The starting design is a 66-residue helical minibinder set against a DUF3368 domain-containing protein from Campylobacterota.

Target: MNIVISDTTALIILAKSDKLVLLSNLFEKVFIPQAVENELNFKDDIVKYRVKKFDKIEVKNISDTKTLNRIKKLNIDKGEIEAITLAIELELKLIIDERKGRIIAINQGLEVVGVLGILVENYRQDYISFEEAHYYFNLFKKSGLRVSNKLEEIIIRKLHDVKVGNF

Starting binder: MTREEKIQEILDFLLDFFPTSDGWFSTSDARSLLQELAKDGEIDEDEAEEIFEAFNSYLRRIRRRR

Co-folded model of the target and the binder:
């Protein structure tokens, strides 16, 4: 069973771009802690609406208070604290896009992936075409994904080369 | 952008673009991309090596069992 923990930022980007389905291609369930659910529901907007309609997200409560208290001390957002704690507790991969939170998660021994990694994996597994991956990448940028112009150029070139067997 | 922020941005890109499952891209592919960035002046060679070592360290730490 492919289960993942998610922080807030990637879900916001996917909800704004209407591409939450990319998660269902890769994962049977997406667990979120209560703090992440609260953040997603904070505004009565398109994010809240689309997340509620997406049937793979399930709220999972933290039971490991020792780990929670340890991670709290690391000066990151409450959503990140709880998502990292839950990923440690359940020994699951973590979807996380925030720079400081990613560093902390990696240092805790977690396997991490961001919204770009979700896109790339959907393309790699042939769930989406090259044209779709390029278009969705542009939607993600409009929905909050930040990437330099140089890295964007490399992403698009490398996505194309992967499918045609070029290096 | 500070040196550390630049290093972390490129590392985050590698971790997302070169997924840890399947081995679809090799560490040599990641090194080639870093060498390209260095050749283009986006990073220097010390930065490229620092990023590559962080990327490799991450890959060695995460375990994939069948």
């Amino acid at each position: 069973m492919n289960i993942v923990i998610s922080d807030t930022t990637a879900l916001i980007i996917l909800a704004k771009s209407d591409k939450l389905v990319l998660l269902s291609n890769l994962f049977e369930k997406v667990f979120i802690p209560q703090a992440v659910e609260n953040e997603l529901n904070f505004k009565d907007d398109i994010v809240k609406y689309r997340v509620k309609k997406f049937d793979k997200i399930e709220v999972k409560n933290i039971s490991d208070t020792k780990t929670l208290n340890r991670i709290k001390k690391l000066n990151i957002d409450k959503g990140e604290i709880e998502a990292i704690t839950l990923a440690i507790e359940l020994e699951l991969k973590l979807i996380i896009d925030e720079r400081k939170g990613r560093i902390i998660a990696i240092n805790q021994g977690l396997e991490v992936v961001g919204v770009l990694g979700i896109l790339v994996e959907n393309y790699r597994q042939d769930y989406i075409s090259f044209e779709e991956a390029h278009y969705y990448f542009n939607l993600f940028k409009k929905s909050g994904l930040r990437v330099s112009n140089k890295l964007e150029e490399i992403i698009i070139r490398k996505l194309h080369d992967v499918k045609v067997g070029n290096f | 952008m500070t040196r550390e922020e630049k290093i972390q941005e490129i590392l985050d890109f590698l971790l997302d673009f070169f997924p840890t499952s399947d081995g679809w891209f090799s560490t040599s592919d990641a090194r080639s991309l870093l060498q390209e960035l260095a050749k283009d002046g986006e990073i220097d060679e010390d930065e490229a090596e620092e990023i590559f070592e962080a990327f490799n360290s991450y890959l060695r730490r995460i375990r994939r069992r069948r």

The binder's first helix places F13 and F17 on a hydrophobic patch of the target, while D12 and D16 pair with the target's R102. Its second helix runs beside the target's K150 to V162, and its third reaches the region around V112. Residues numbered up to 66 below are the binder's, and higher numbers are the target's.

All structures and binding outcomes here come from computation, not experiment. Each step edits the reference, meaning the best design so far, and is compared with it.

Should we worry that P19R might wreck binding? Yes, binding is predicted to worsen sharply. P19 sits in the loop after the first helix, against the target's V120 and R124. With arginine, no reliable complex emerges. Losing proline's rigidity may unsettle the loop, and a positive charge near R124 may add to the trouble.

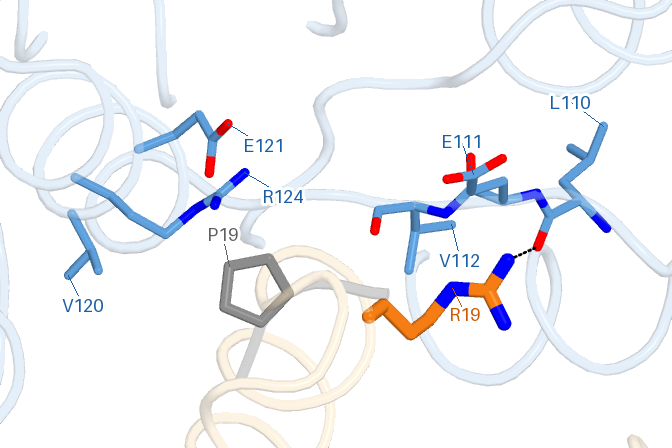
P19R near the target's V120 and R124, with the old side chain gray, the new one orange and target residues blue. Only one of the repeated predictions is pictured each time, with dashes for its possible hydrogen bonds; the text goes by what most predictions agree on, which may be fewer bonds.

Is F13I/T20R/W24E likely to hurt the interaction? No, predicted binding stays about the same, and the edits are left behind. In the first helix, isoleucine keeps F13's contacts with L151 and I155 but loses L116 and I154. The loop's T20 hydrogen bond to E111 disappears, as does W24's hold on R124 and V162. New hydrogen bonds from E9 and D16 may compensate.

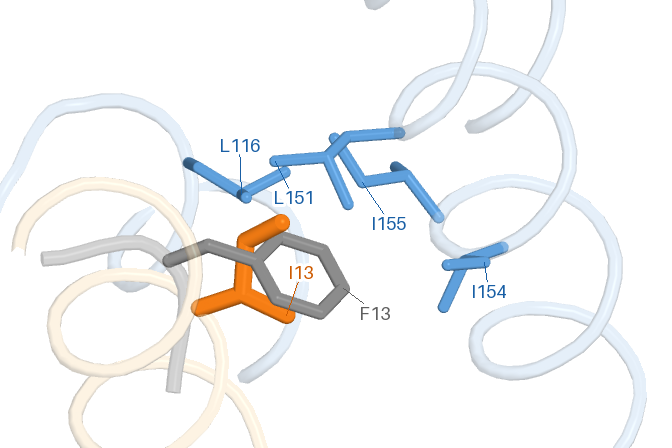
F13I with the target's L116, L151, I154 and I155.

Is complex formation favoured or disfavoured by M1P? Neither, by prediction. Both methionine and proline at the binder's tip lack a lasting target contact, and M1 stays.

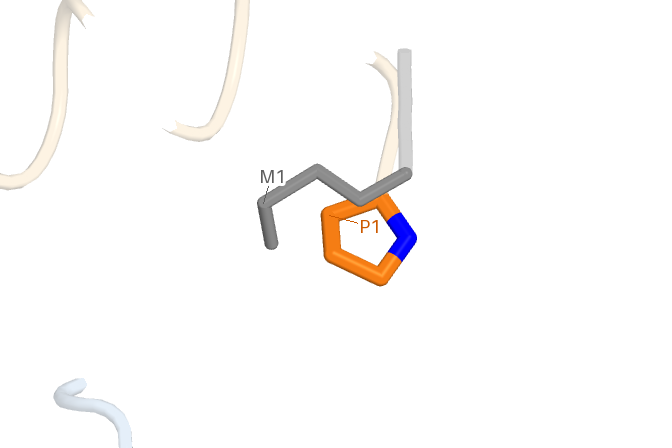
M1P, with no target residue near enough to draw.

Is there reason to fear for binding with E9A/P19V/Y58W? Yes, predicted binding falls steeply, with no dependable placement on the target. Alanine cannot make E9's hydrogen bond to the S148 backbone, and tryptophan enlarges the third helix's Y58, which lies against I106 and V112. The loop proline also goes, so blame cannot be assigned.

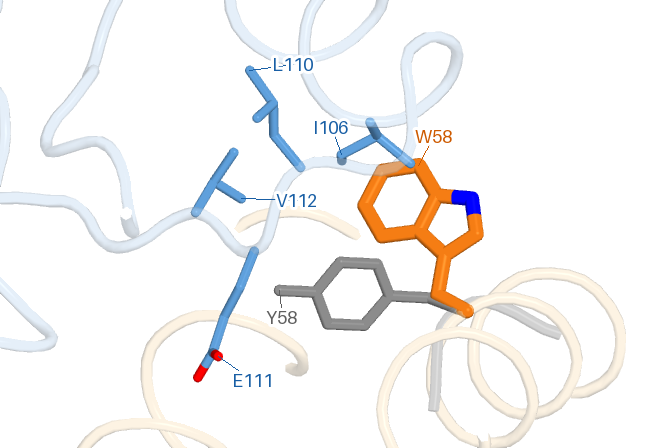
Y58W, laid onto the earlier design's pose, beside the target's I106, E111 and V112.

Could you say whether F25Y is likely to harm the interaction? Predicted binding hardly moves, and the edit is not kept. Either ring at this second-helix position touches V162, so the added hydroxyl seems to offer little.

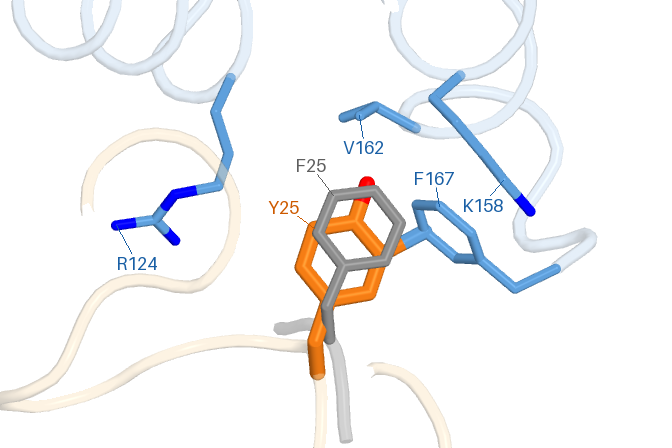
F25Y near the target's R124, V162 and F167.

Does P19K favour or disfavour the complex? It is strongly disfavoured in the prediction. The ring that rested on V120 and R124 gives way to another long, positive side chain, and again no convincing pose results. Charge, loop shape or both could be responsible.

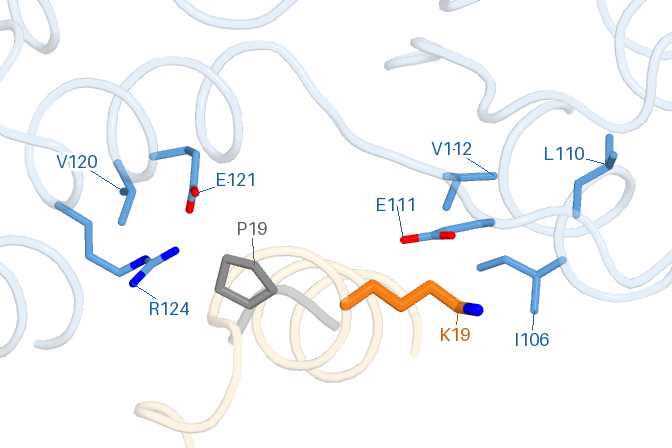
P19K near the target's E111, V120 and R124.

Might E5T/L15M/W24Y spoil binding? No, they are predicted to enhance it, and this becomes the reference. In the first helix, T5 largely lets go of R99, while M15 settles against I106, which leucine only grazed. Y24 keeps R124 but loses V162, and E36 gains a salt bridge to K158. Methionine's flexible reach may help, though no edit is isolated.

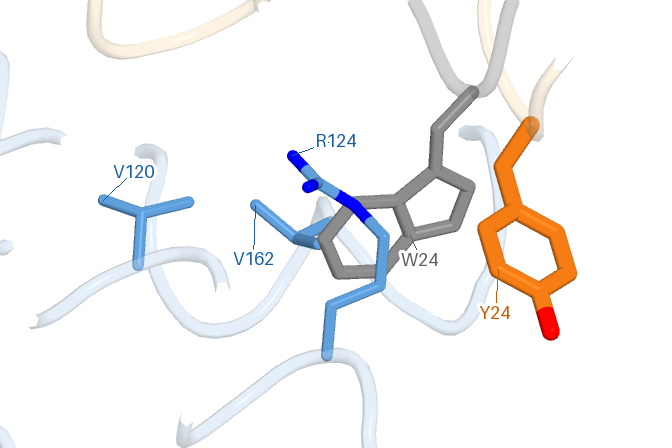
W24Y with the target's V120, R124 and V162.

Would F13V/D16P/Y24E be likely to hurt the interaction? Yes, a large loss is predicted. V13 gives up L116 and I154, and E24 leaves R124. P16 loses the salt bridge to R102 and the hydrogen bonds to the G114 and G117 backbone, and proline can distort a helix. Similar edits at 13 and 24 were tolerated earlier, making D16P the main suspect.

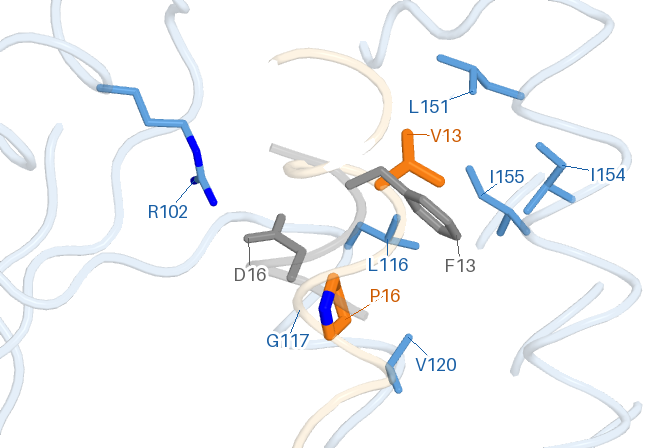
D16P and F13V with the target's R102, L116, G117, L151 and I155.

Is the complex favoured or disfavoured by E9N/F25Y/Y58L? Heavily disfavoured, the prediction says, with no trustworthy pose. Asparagine shortens and neutralizes the side chain that reached S148, and leucine lacks the hydroxyl with which Y58 could bond to the V112 backbone. F25Y alone was harmless earlier, so suspicion falls on the other two.

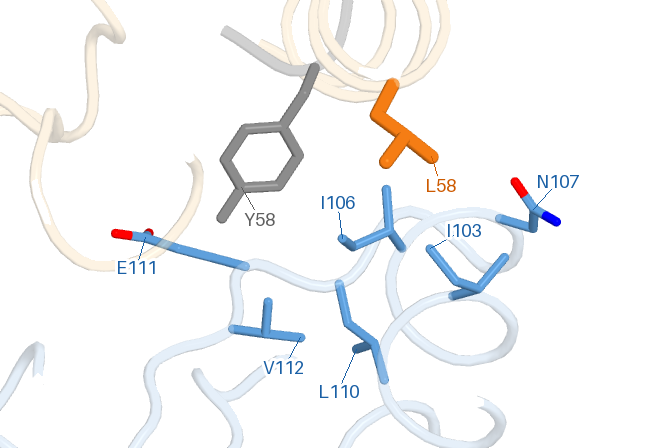
Y58L near the target's I106, E111 and V112.

Should D29Q make us nervous about binding? No, it is predicted to strengthen binding greatly and becomes the reference. D29, in the second helix, lies against F167, whereas glutamine finds no regular partner. Elsewhere D16 gains V113, L33 trades K158 for I154, and Y24 leaves R124. Removing a charge beside an aromatic ring may help, but the contacts do not explain so large a gain.

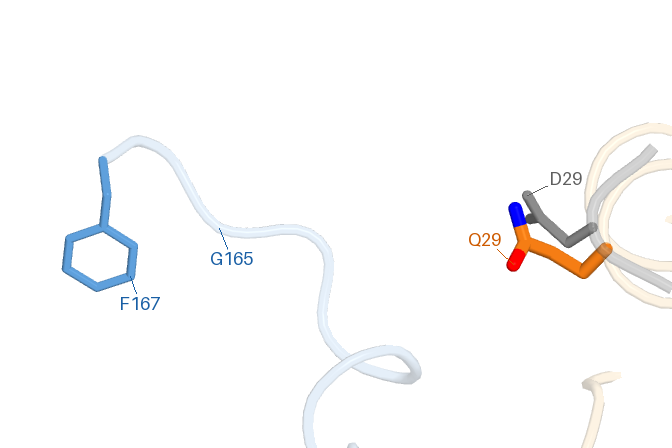
D29Q near the target's G165 and F167.

May we ask whether E9W/P19I/R61K is likely to damage the interaction? Yes, severely by prediction, and the binder finds no credible position. A bulky ring replaces E9's hydrogen bonds to S148, while the third helix's R61 only brushed I106. Replacing the proline beside R124 could be enough to account for the loss.

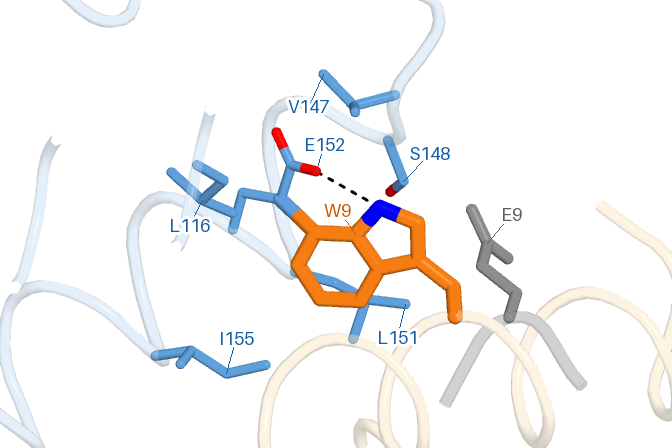
E9W among the target's L116, S148, L151 and I155.

Does D16Y/F17Y/L33F work for or against complex formation? Strongly against, as modelled, leaving no reliable arrangement. Tyrosine removes D16's charge beside R102, F17 gains a hydroxyl amid V120, L159 and V162, and L33 grows beside I154. Crowding and the lost salt bridge are both plausible causes.

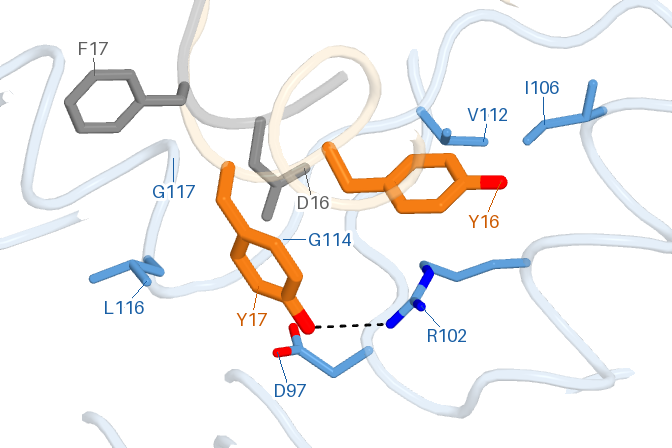
D16Y and F17Y with the target's D97, R102, G114 and G117.

Need we worry about P19W/Y58I/R65Q? Yes, predicted binding drops sharply, and no well-defined complex forms. P19 had touched R124, Y58 had bonded to the V112 backbone, and R65, late in the third helix, had rested on G109. The proline is again a likely culprit, though the others may contribute.

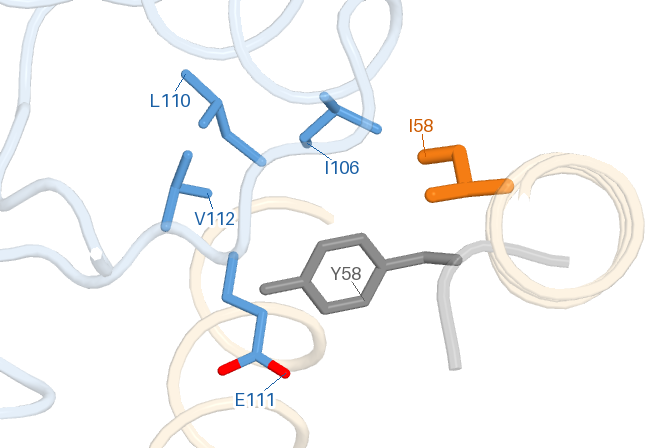
Y58I beside the target's I106, E111 and V112.

Is T5E liable to hurt the interaction? No, predicted binding is essentially unchanged. Glutamate forms a salt bridge with R99, which threonine does not hold, but that alone is too little to replace the reference.

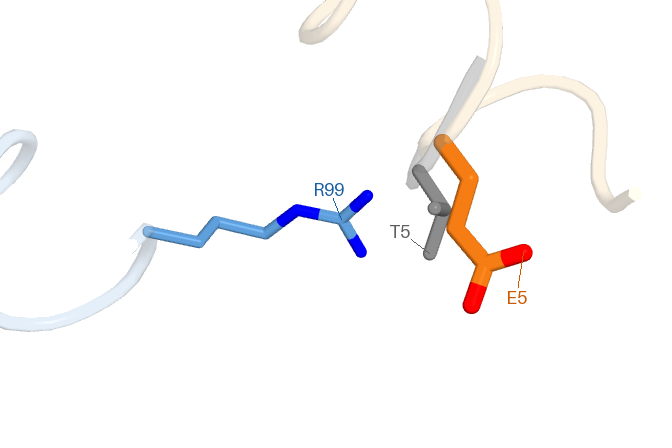
T5E with the target's R99.

Is formation of the complex favoured or disfavoured by F18Y? Neither, according to the prediction. Both rings at this loop position only skim R124, and the reference stands.

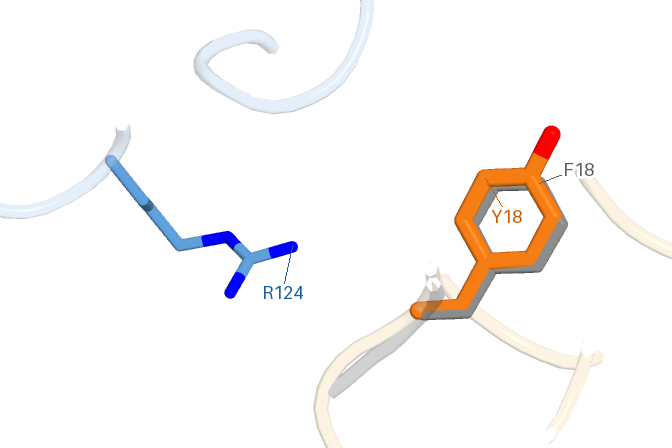
F18Y near the target's R124.

Could T5E/E9D/F18Y wreck binding? No, binding is predicted to improve, and all three edits enter the reference. D9 leaves E9's partners, S148 and L151, and joins E5 in pairing with R99, while Y18 just grazes K158. Since the other two edits were neutral singly, E9D probably makes the difference, alone or with their help.

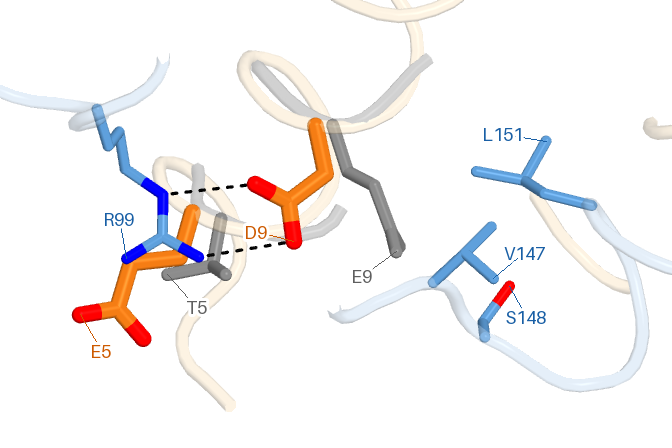
E9D and T5E with the target's R99, S148 and L151.

Would you expect D22A/F25Y/A54M to hurt the interaction? Yes, predicted binding weakens, so the reference stays. Position 22 in the loop and position 54 in the third helix have no stable target contact before or after. Position 25 shifts its faint contacts from D161 and V162 to V164 and G165. L33 loses K158 and R61 loses contact with G109, hinting at an indirect effect, but the cause is unclear.

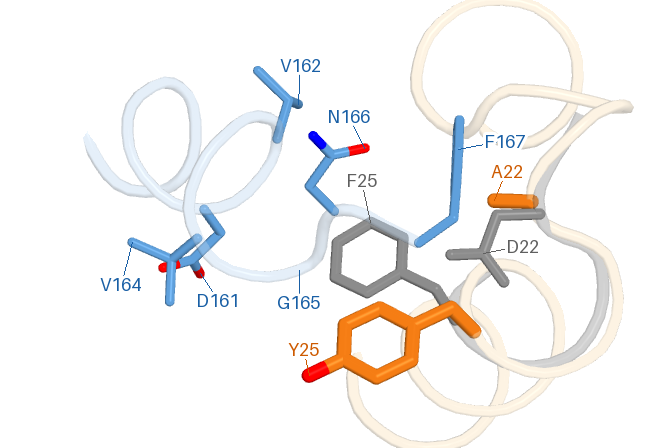
F25Y and D22A near the target's D161, V162, V164 and G165.

The best design carries E9D/L15M/F18Y/W24Y/D29Q, with E5 restored, and is predicted to bind far better than the start.

Final binder: MTREEKIQDILDFLMDFYPTSDGYFSTSQARSLLQELAKDGEIDEDEAEEIFEAFNSYLRRIRRRR

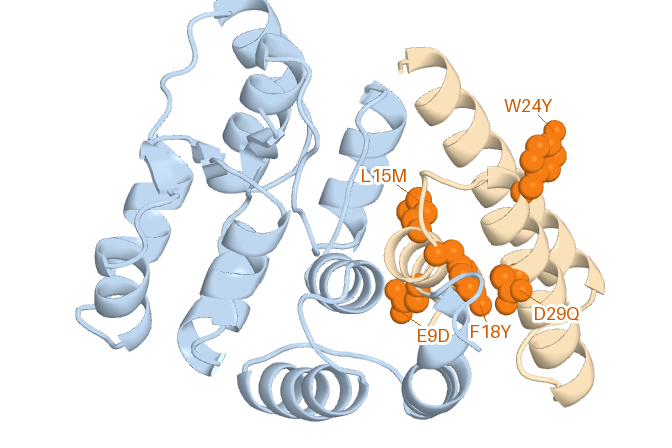
The final complex, with the target pale blue, the binder pale orange and side chains that differ from the start as orange spheres.

Against this target, the predictions favour acidic side chains at binder positions 5 and 9 facing R99, and at 12 and 16 facing R102, with D16 also bonding to the target backbone. They favour hydrophobic residues at 13 and 17 for the patch spanning L116, V120, I155 and L159, and accommodate methionine at 15 against I106. In the second helix, E36 and D40 meet the target's basic residues, and neutral glutamine is preferred to aspartate at 29.

The predictions most clearly favour keeping P19, since every variant replacing it fares far worse. Replacing Y58, or putting proline or tyrosine at 16, also looks worth avoiding, though those edits are seen only in combination.